Designing a nanobody against a YlxR family protein

The target is a YlxR family protein from Actinomycetota.

Target sequence: MTPRRTCIGCRRVRPQDELVRVARTAQGELVLSRRQPGRGAWLCPGSPVCLAAAERRGGFARALRASVSAEAVATLRERLGA

Starting nanobody, numbered sequentially rather than by an antibody scheme: QVQLVESGGGLVQPGGSLRLSCAASGFTVRTYTMAWFRQAPGKEREGVSWLFAYTTAATYVDSVKDRFTISRHNANNTVYLQMNMLKPEDTAIYYCAAAKEPPNIRNPNSYDYWGQGTQVTVSS

Predicted structure:
């Protein structure tokens, strides 16, 4: 049974296999990783709308319980091709 | 030794369908981000579709969205690209690519391994 996670953008609950996990590195970068220890933020893949909503609502900082710079989000956007 | 082998290309009429296969050896397709890129004559290689490591999460370039579907078959270590409603603009050599570490998905330099490509030609 696949755990279910909430997308921090659209707030829909989906199986985690249908979402990408975003983690924060010690340097403050946002990376896609299932293996990075610590808190994760879950996001619908390929959805500029979900990414923008997450940024607008401070969803990354809230989910990761850490500060998140606009530069870190911009880099994540490039990784996701959005 | 890592190898990606594409197959399934061919000549097809507009509106037709093809399914490309990317058979991998030397690594497990589930644990890599798998991608399809394409290169039309005189153009740079462009990303088409991506399937993120350890997930069923996929994304697509806008021009193929709702027409193309990427999938992973773990039992035969193969990634597929189902291409429906093909257009002349889809004519290109299609390449399979794999990245162990999370890539910048549209950047070809982020990928560790590439196949040799399979030709898809869409014409009347």
């Amino acid at each position: 049974m696949t755990p279910r996670r909430t997308c921090i953008g659209c707030r829909r609950v989906r199986p985690q296999d249908e979402l990408v996990r975003v983690a924060r590195t010690a340097q403050g970068e946002l990376v896609l990783s299932r293996r990075q220890p610590g808190r994760g933020a879950w996001l619908c893949p390929g959805s500029p709308v979900c990414l923008a909503a997450a940024e607008r609502r401070g969803g990354f900082a809230r989910a990761l319980r850490a500060s998140v710079s606009a530069e870190a989000v911009a880099t994540l956007r490039e990784r996701l091709g959005a | 030794q890592v190898q990606l082998v594409e197959s399934g290309g061919g000549l097809v009429q507009p509106g037709g369908s093809l399914r490309l296969s990317c058979a991998a050896s030397g690594f497990t397709v589930r644990t890599y981000t798998m991608a399809w890129f394409r290169q039309a004559p005189g153009k740079e290689r462009e990303g088409v579709s991506w399937l993120f490591a350890y997930t069923t999460a996929a994304t697509y370039v806008d021009s193929v969205k709702d027409r193309f579907t990427i999938s992973r078959h773990n039992a035969n270590n193969t990634v597929y690209l189902q291409m429906n409603m093909l257009k002349p603009e889809d004519t290109a050599i299609y390449y399979c690519a794999a990245a162990k570490e999370p890539p910048n998905i549209r950047n070809p330099n982020s990928y560790d391994y590439w196949g040799q490509g399979t030709q898809v030609t869409v014409s009347s």

All structures and effects on binding here are a prediction model's educated guesses, not measurements.

Q: What does the replacement Tyr54Glu do in the nanobody's CDR2 loop?

A: It is favored by the calculation and becomes the running best. Tyr54 makes a hydrogen bond to the target's Arg35, and Glu54 turns this into a salt bridge. Pairing a negative side chain with the positive arginine plausibly explains the gain.

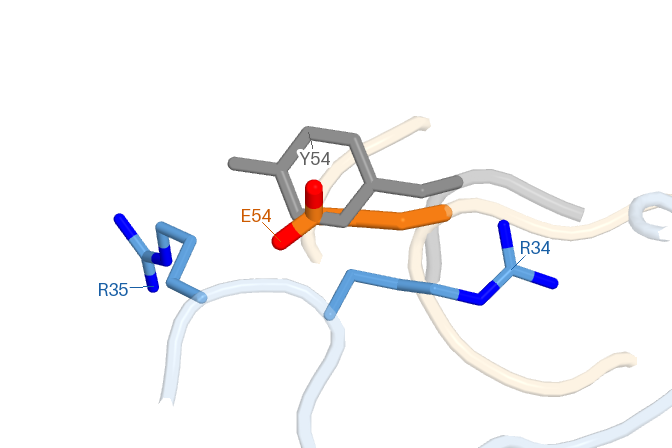
Tyr54Glu beside the target's Arg34 and Arg35, with the old side chain gray, the new one orange and target residues blue. Only one of the repeated predictions is pictured each time, with dashes for its possible hydrogen bonds; the description keeps to bonds found in a majority of the models.

Q: How does Thr59Asp + Arg106Tyr fare, with one replacement in CDR2 and one in CDR3?

A: The calculation strongly disfavors the pair. Thr59 only grazes the target's Gly46, while Arg106 rests against the target's Gly81 and hydrogen-bonds to its backbone. After the change, the nanobody cannot be placed reliably on the target, so there are no new contacts to read, and neither replacement can be blamed alone.

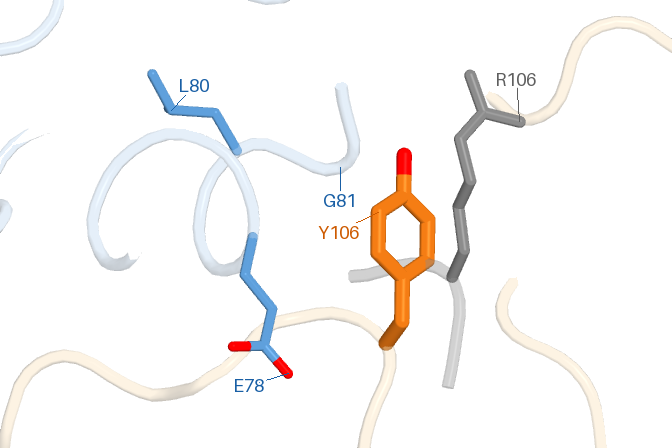
Arg106Tyr with the target's Glu78, Leu80 and Gly81.

Q: What happens when Ile105Val trims one carbon from a CDR3 side chain?

A: This replacement is favored and carried forward. Val105 keeps the backbone-to-backbone hydrogen bond with the target's Arg79 and still lies against Arg79 and Leu80 at the end of a helix, giving up only Gly81. The nanobody's Glu54 also gains contact with the target's Arg34. The smaller side chain may let the loop sit more comfortably.

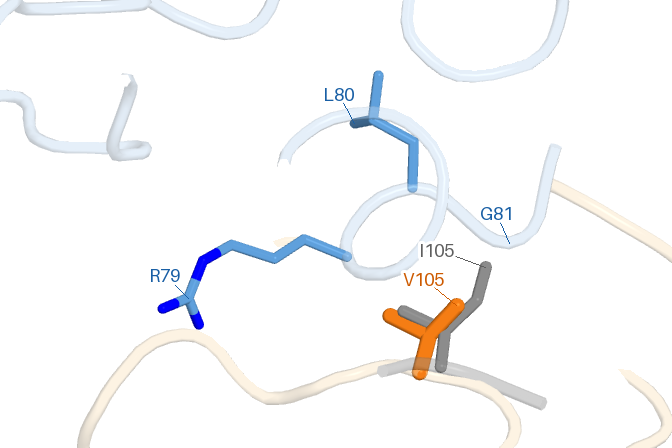
Ile105Val with the target's Arg79, Leu80 and Gly81.

Q: What about Thr56Met in CDR2?

A: It is strongly disfavored. Thr56 holds the target's Asp17 by two hydrogen bonds, one between the backbones and one from its hydroxyl to the Asp17 backbone. Methionine keeps the first and leans on Asp17, but cannot make the second. Although the nanobody's Ala57 and Thr59 gain contacts, its Val105 loses the bond to the target's Arg79 and the contact with Leu80, suggesting that the whole nanobody shifts.

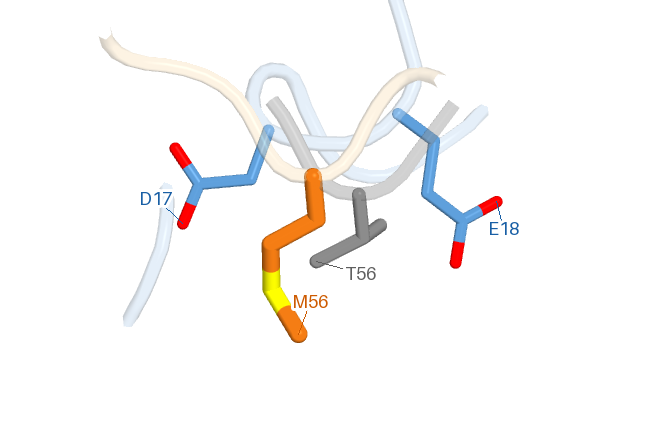
Thr56Met with the target's Asp17 and Glu18.

Q: What comes of Glu54Gln + Pro103Glu?

A: The calculation comes down heavily against it. Neutral Gln54 loses the salt bridge and only brushes the target's Arg34 and Arg35. In CDR3, Glu103 is as marginal a contact as the proline was, while neighboring Pro102 loses contact with the target's Leu32 and a hydrogen bond to Arg79. The lost charge, a loosened loop or both could be responsible.

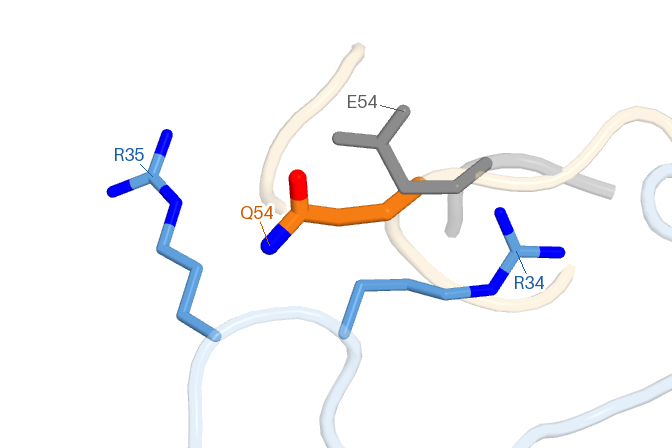
Glu54Gln with the target's Arg34 and Arg35.

Q: How is Val105Lys judged?

A: Lysine here is strongly disfavored by the calculation. It trades the backbone bond with the target's Arg79 for a hydrogen bond to the backbone of Leu80, and its contacts slide toward Gly81. The nanobody's Arg106 no longer rests on that glycine. A long, charged side chain seems to pull the loop out of position.

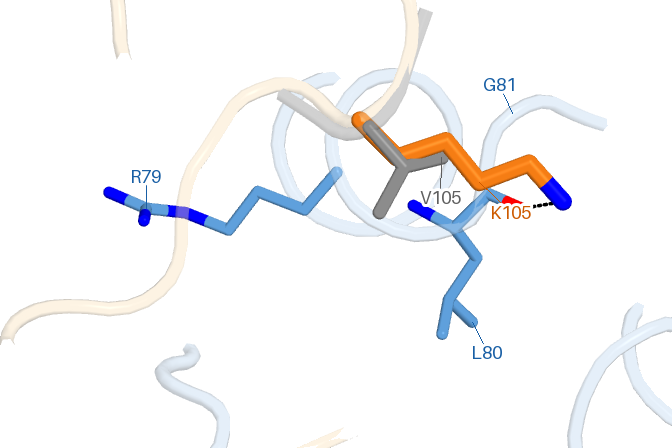
Val105Lys with the target's Arg79, Leu80 and Gly81.

Q: What is the effect of Phe52Pro in CDR2?

A: It is heavily disfavored. The ring of Phe52 sits against the target's Val20, Leu32, Pro45 and Leu80, a hydrophobic patch assembled from distant parts of the chain. With proline, no dependable binding arrangement emerges. Proline probably cannot cover this patch, and it may also distort the nanobody's backbone.

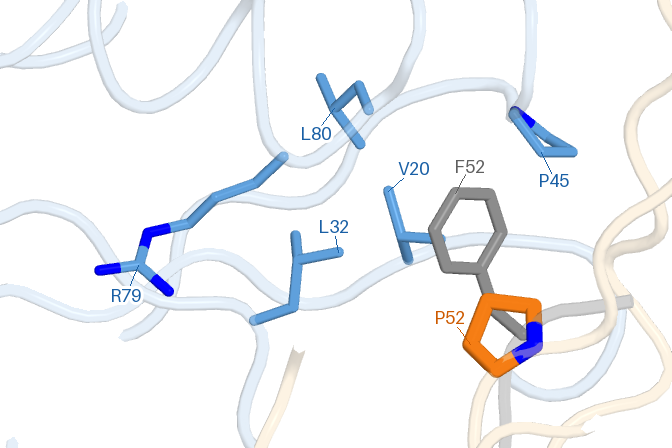
Phe52Pro with the target's Val20, Leu32, Pro45, Arg79 and Leu80.

Q: Where does Ala57Phe, also in CDR2, leave the design?

A: The calculation disfavors it. Ala57 touches the target's Glu18 and Pro45, and phenylalanine keeps both while adding Gly46. The contacts don't explain the setback, though a large ring may be awkward in a space that suits a methyl group.

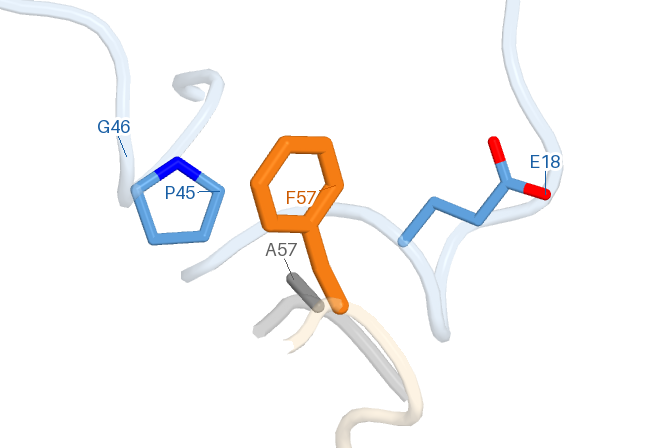
Ala57Phe with the target's Glu18, Pro45 and Gly46.

Q: What does Arg106Thr do?

A: The replacement is strongly disfavored. Threonine hardly reaches the target's Gly81 and loses the hydrogen bond to its backbone. Other contacts go too: the nanobody's Val105 loses its bond to the target's Arg79, Glu54 leaves Arg34, and Ala57 leaves Glu18. Arginine's long reach appears to steady more than its own corner of the interface.

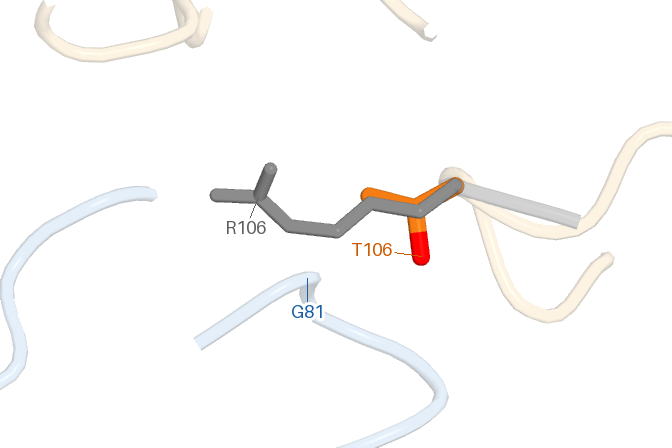
Arg106Thr with the target's Gly81.

Q: How does Thr55Val, which swaps a CDR2 hydroxyl for a methyl, turn out?

A: The calculation favors it, making this the running best. Thr55 lightly touches the target's Asp17, Leu19 and Arg34, and valine extends those light contacts to Glu18, Val20 and Pro45. A nonpolar side chain may suit these partly hydrophobic surroundings.

Elsewhere, the nanobody's Thr56 settles against the target's Asp17 and Asn104 against Arg79, while Pro102 loses its hydrogen bond to Arg79 and Val105 its side-chain contact there. Even the salt bridge from Glu54 to the target's Arg35 disappears, so the gain does not depend on it.

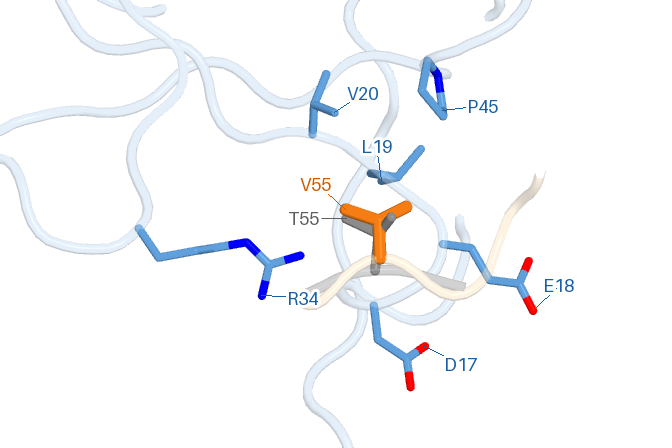
Thr55Val with the target's Asp17, Glu18, Leu19, Val20, Arg34 and Pro45.

Q: And Val105Met?

A: Methionine is strongly disfavored. Like valine, it bonds to the backbone of the target's Arg79 and touches Leu80, and the nanobody's Val55 even gains contacts. The contacts don't account for the result, but isoleucine, lysine and methionine have all fared worse than valine, which suggests a preference for a compact side chain.

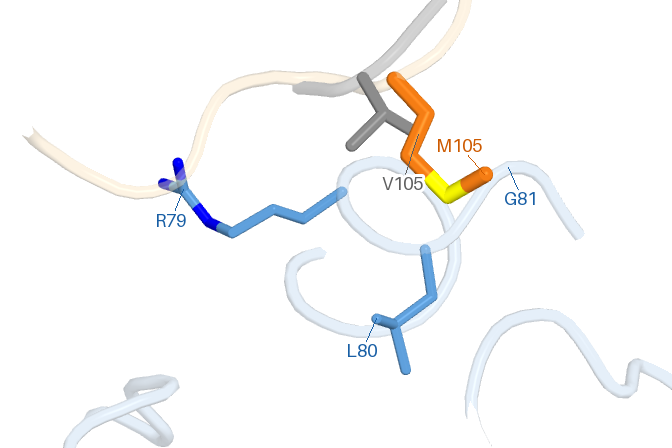
Val105Met with the target's Arg79, Leu80 and Gly81.

Q: What does the calculation make of Thr56Tyr?

A: It disfavors the replacement. Tyrosine retains the backbone pairing and contact with the target's Asp17 but, like methionine, drops the second hydrogen bond. Next door, the nanobody's Ala57 loses the target's Pro45. Tyrosine's hydroxyl is presumably too far out to stand in for threonine's.

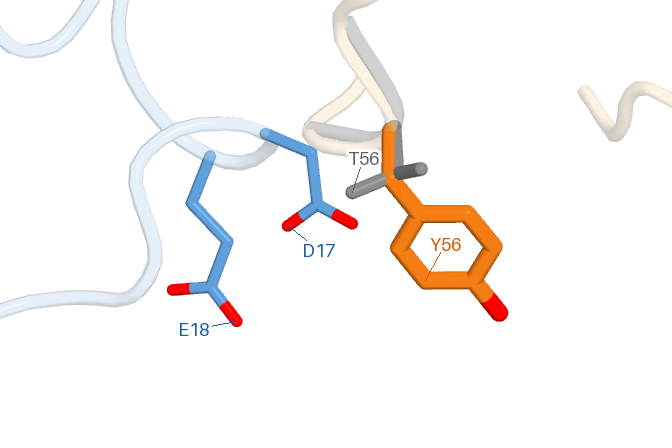
Thr56Tyr with the target's Asp17 and Glu18.

Q: What follows from Arg106Ser?

A: Serine is strongly disfavored by the calculation. The hydrogen bond and contact with the target's Gly81 vanish, leaving no lasting interaction at this position. As with threonine, a short polar side chain apparently cannot span the gap.

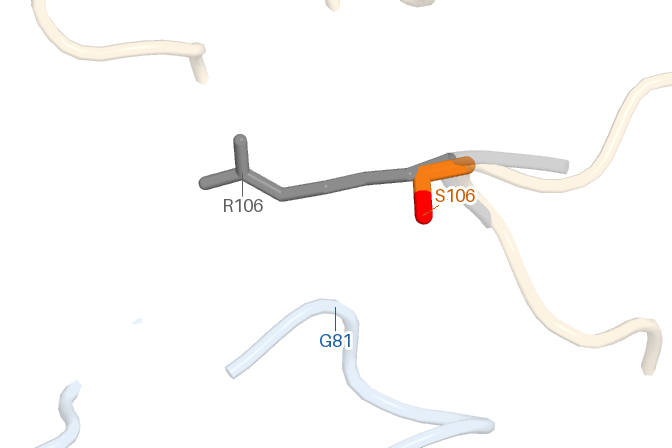
Arg106Ser with the target's Gly81.

Q: How does Thr59Val + Asn104Phe perform?

A: The pair is favored, and both replacements enter the running best. In CDR2, Val59 adds the target's Pro45 to the existing Gly46 contact. In CDR3, Phe104 keeps asparagine's contacts with the target's Glu78 and Arg79 and reaches Thr75, a turn earlier on that helix. Both plausibly bury more nonpolar surface, but this trial cannot divide the credit.

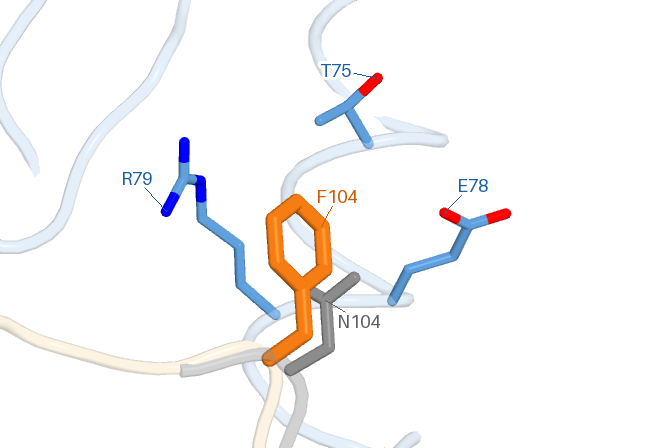
Asn104Phe with the target's Thr75, Glu78 and Arg79.

Q: What happens with Phe104Leu?

A: The calculation disfavors leucine. It still touches the target's Glu78 and Arg79 but no longer reaches Thr75. Since both side chains are hydrophobic, the ring's length and flat face probably matter in their own right.

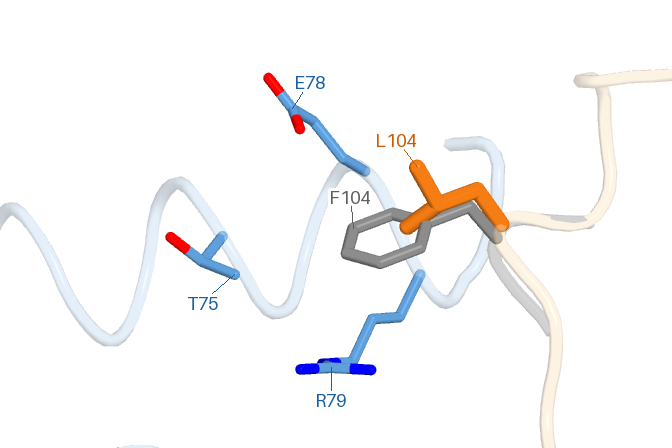
Phe104Leu with the target's Thr75, Glu78 and Arg79.

Q: What does Thr56Lys bring?

A: The calculation is essentially indifferent, and Thr56 stays. Lysine keeps the backbone pairing and contact with the target's Asp17, loses the hydroxyl's hydrogen bond, and forms a salt bridge with that aspartate. This compensation, which methionine and tyrosine cannot offer, may be why it breaks even.

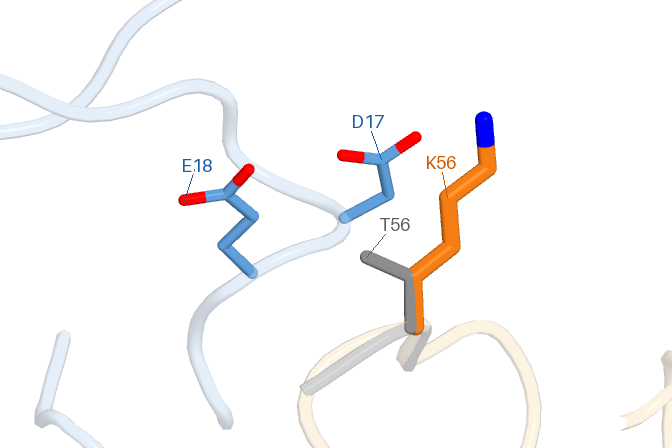
Thr56Lys with the target's Asp17 and Glu18.

Q: What is the result of Phe104Tyr + Val105Leu?

A: Together they are strongly disfavored. Tyr104 loses the target's Thr75, while Leu105 keeps valine's contacts with Arg79 and Leu80. The nanobody's Phe52 parts from the target's Leu80, and a restored salt bridge from Glu54 to Arg35, with new contacts to Asp17, does not make up the difference. Leucine may crowd Phe52, but the added hydroxyl at position 104 could also be at fault.

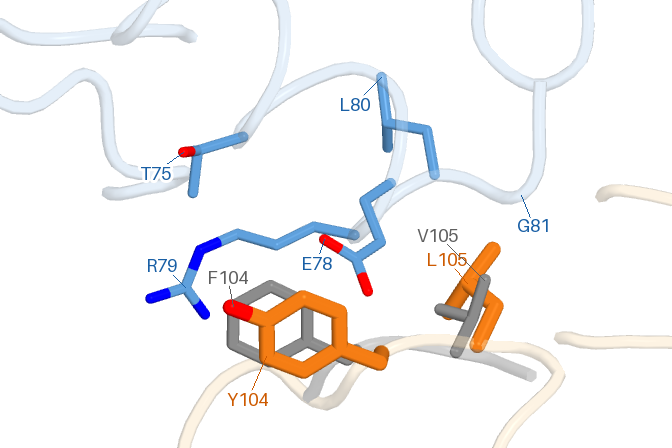
Phe104Tyr + Val105Leu with the target's Thr75, Glu78, Arg79, Leu80 and Gly81.

Q: How does Glu54Ser compare?

A: It is neither favored nor disfavored, so Glu54 remains. In the running best, glutamate only skims the target's Asp17 and Arg34, and serine does the same. With the salt bridge already gone, there seems little to lose.

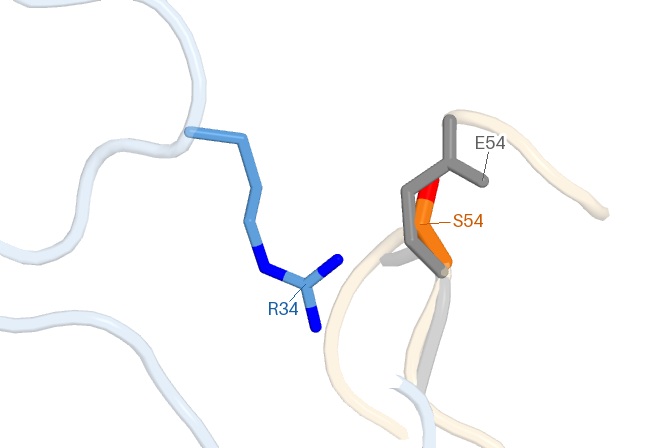
Glu54Ser with the target's Arg34.

The best design overall is Tyr54Glu + Thr55Val + Thr59Val + Asn104Phe + Ile105Val. The calculation strongly favors it over the start and predicts its interface with confidence.

Final sequence: QVQLVESGGGLVQPGGSLRLSCAASGFTVRTYTMAWFRQAPGKEREGVSWLFAEVTAAVYVDSVKDRFTISRHNANNTVYLQMNMLKPEDTAIYYCAAAKEPPFVRNPNSYDYWGQGTQVTVSS

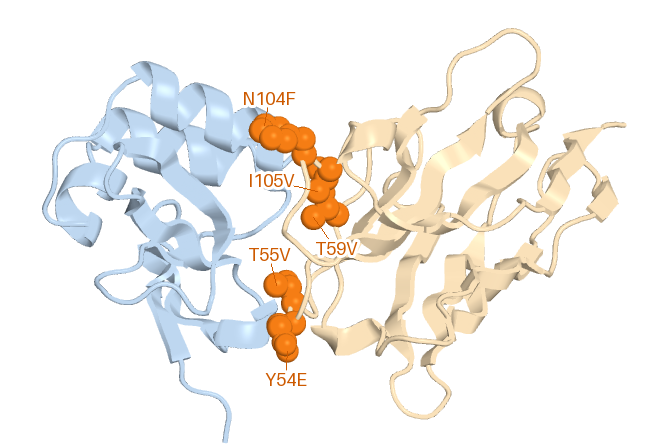
The final complex, with the target pale blue, the nanobody pale orange and side chains that differ from the start as orange spheres.

For this target, the predictions favor a hydrophobic center with hydrogen bonds to the target's backbone on either side. In CDR2, Phe52 covers the target's Val20, Leu32, Pro45 and Leu80. Small nonpolar residues, Val55, Ala57 and Val59, meet the target's Glu18, Leu19, Pro45 and Gly46. Position 56 does best with a side chain that bonds to the target's Asp17, either threonine or lysine. Glutamate at 54 helps early on, but serine does about as well in the final setting.

In CDR3, the predictions favor Pro102 against the target's Leu32, phenylalanine at 104 along the helix from Thr75 to Arg79, a compact valine at 105 beside Leu80, and a long arginine at 106 reaching Gly81. They argue against proline at 52, methionine or tyrosine at 56, a bulky ring at 57, leucine at 104, anything larger than valine at 105, and short side chains at 106.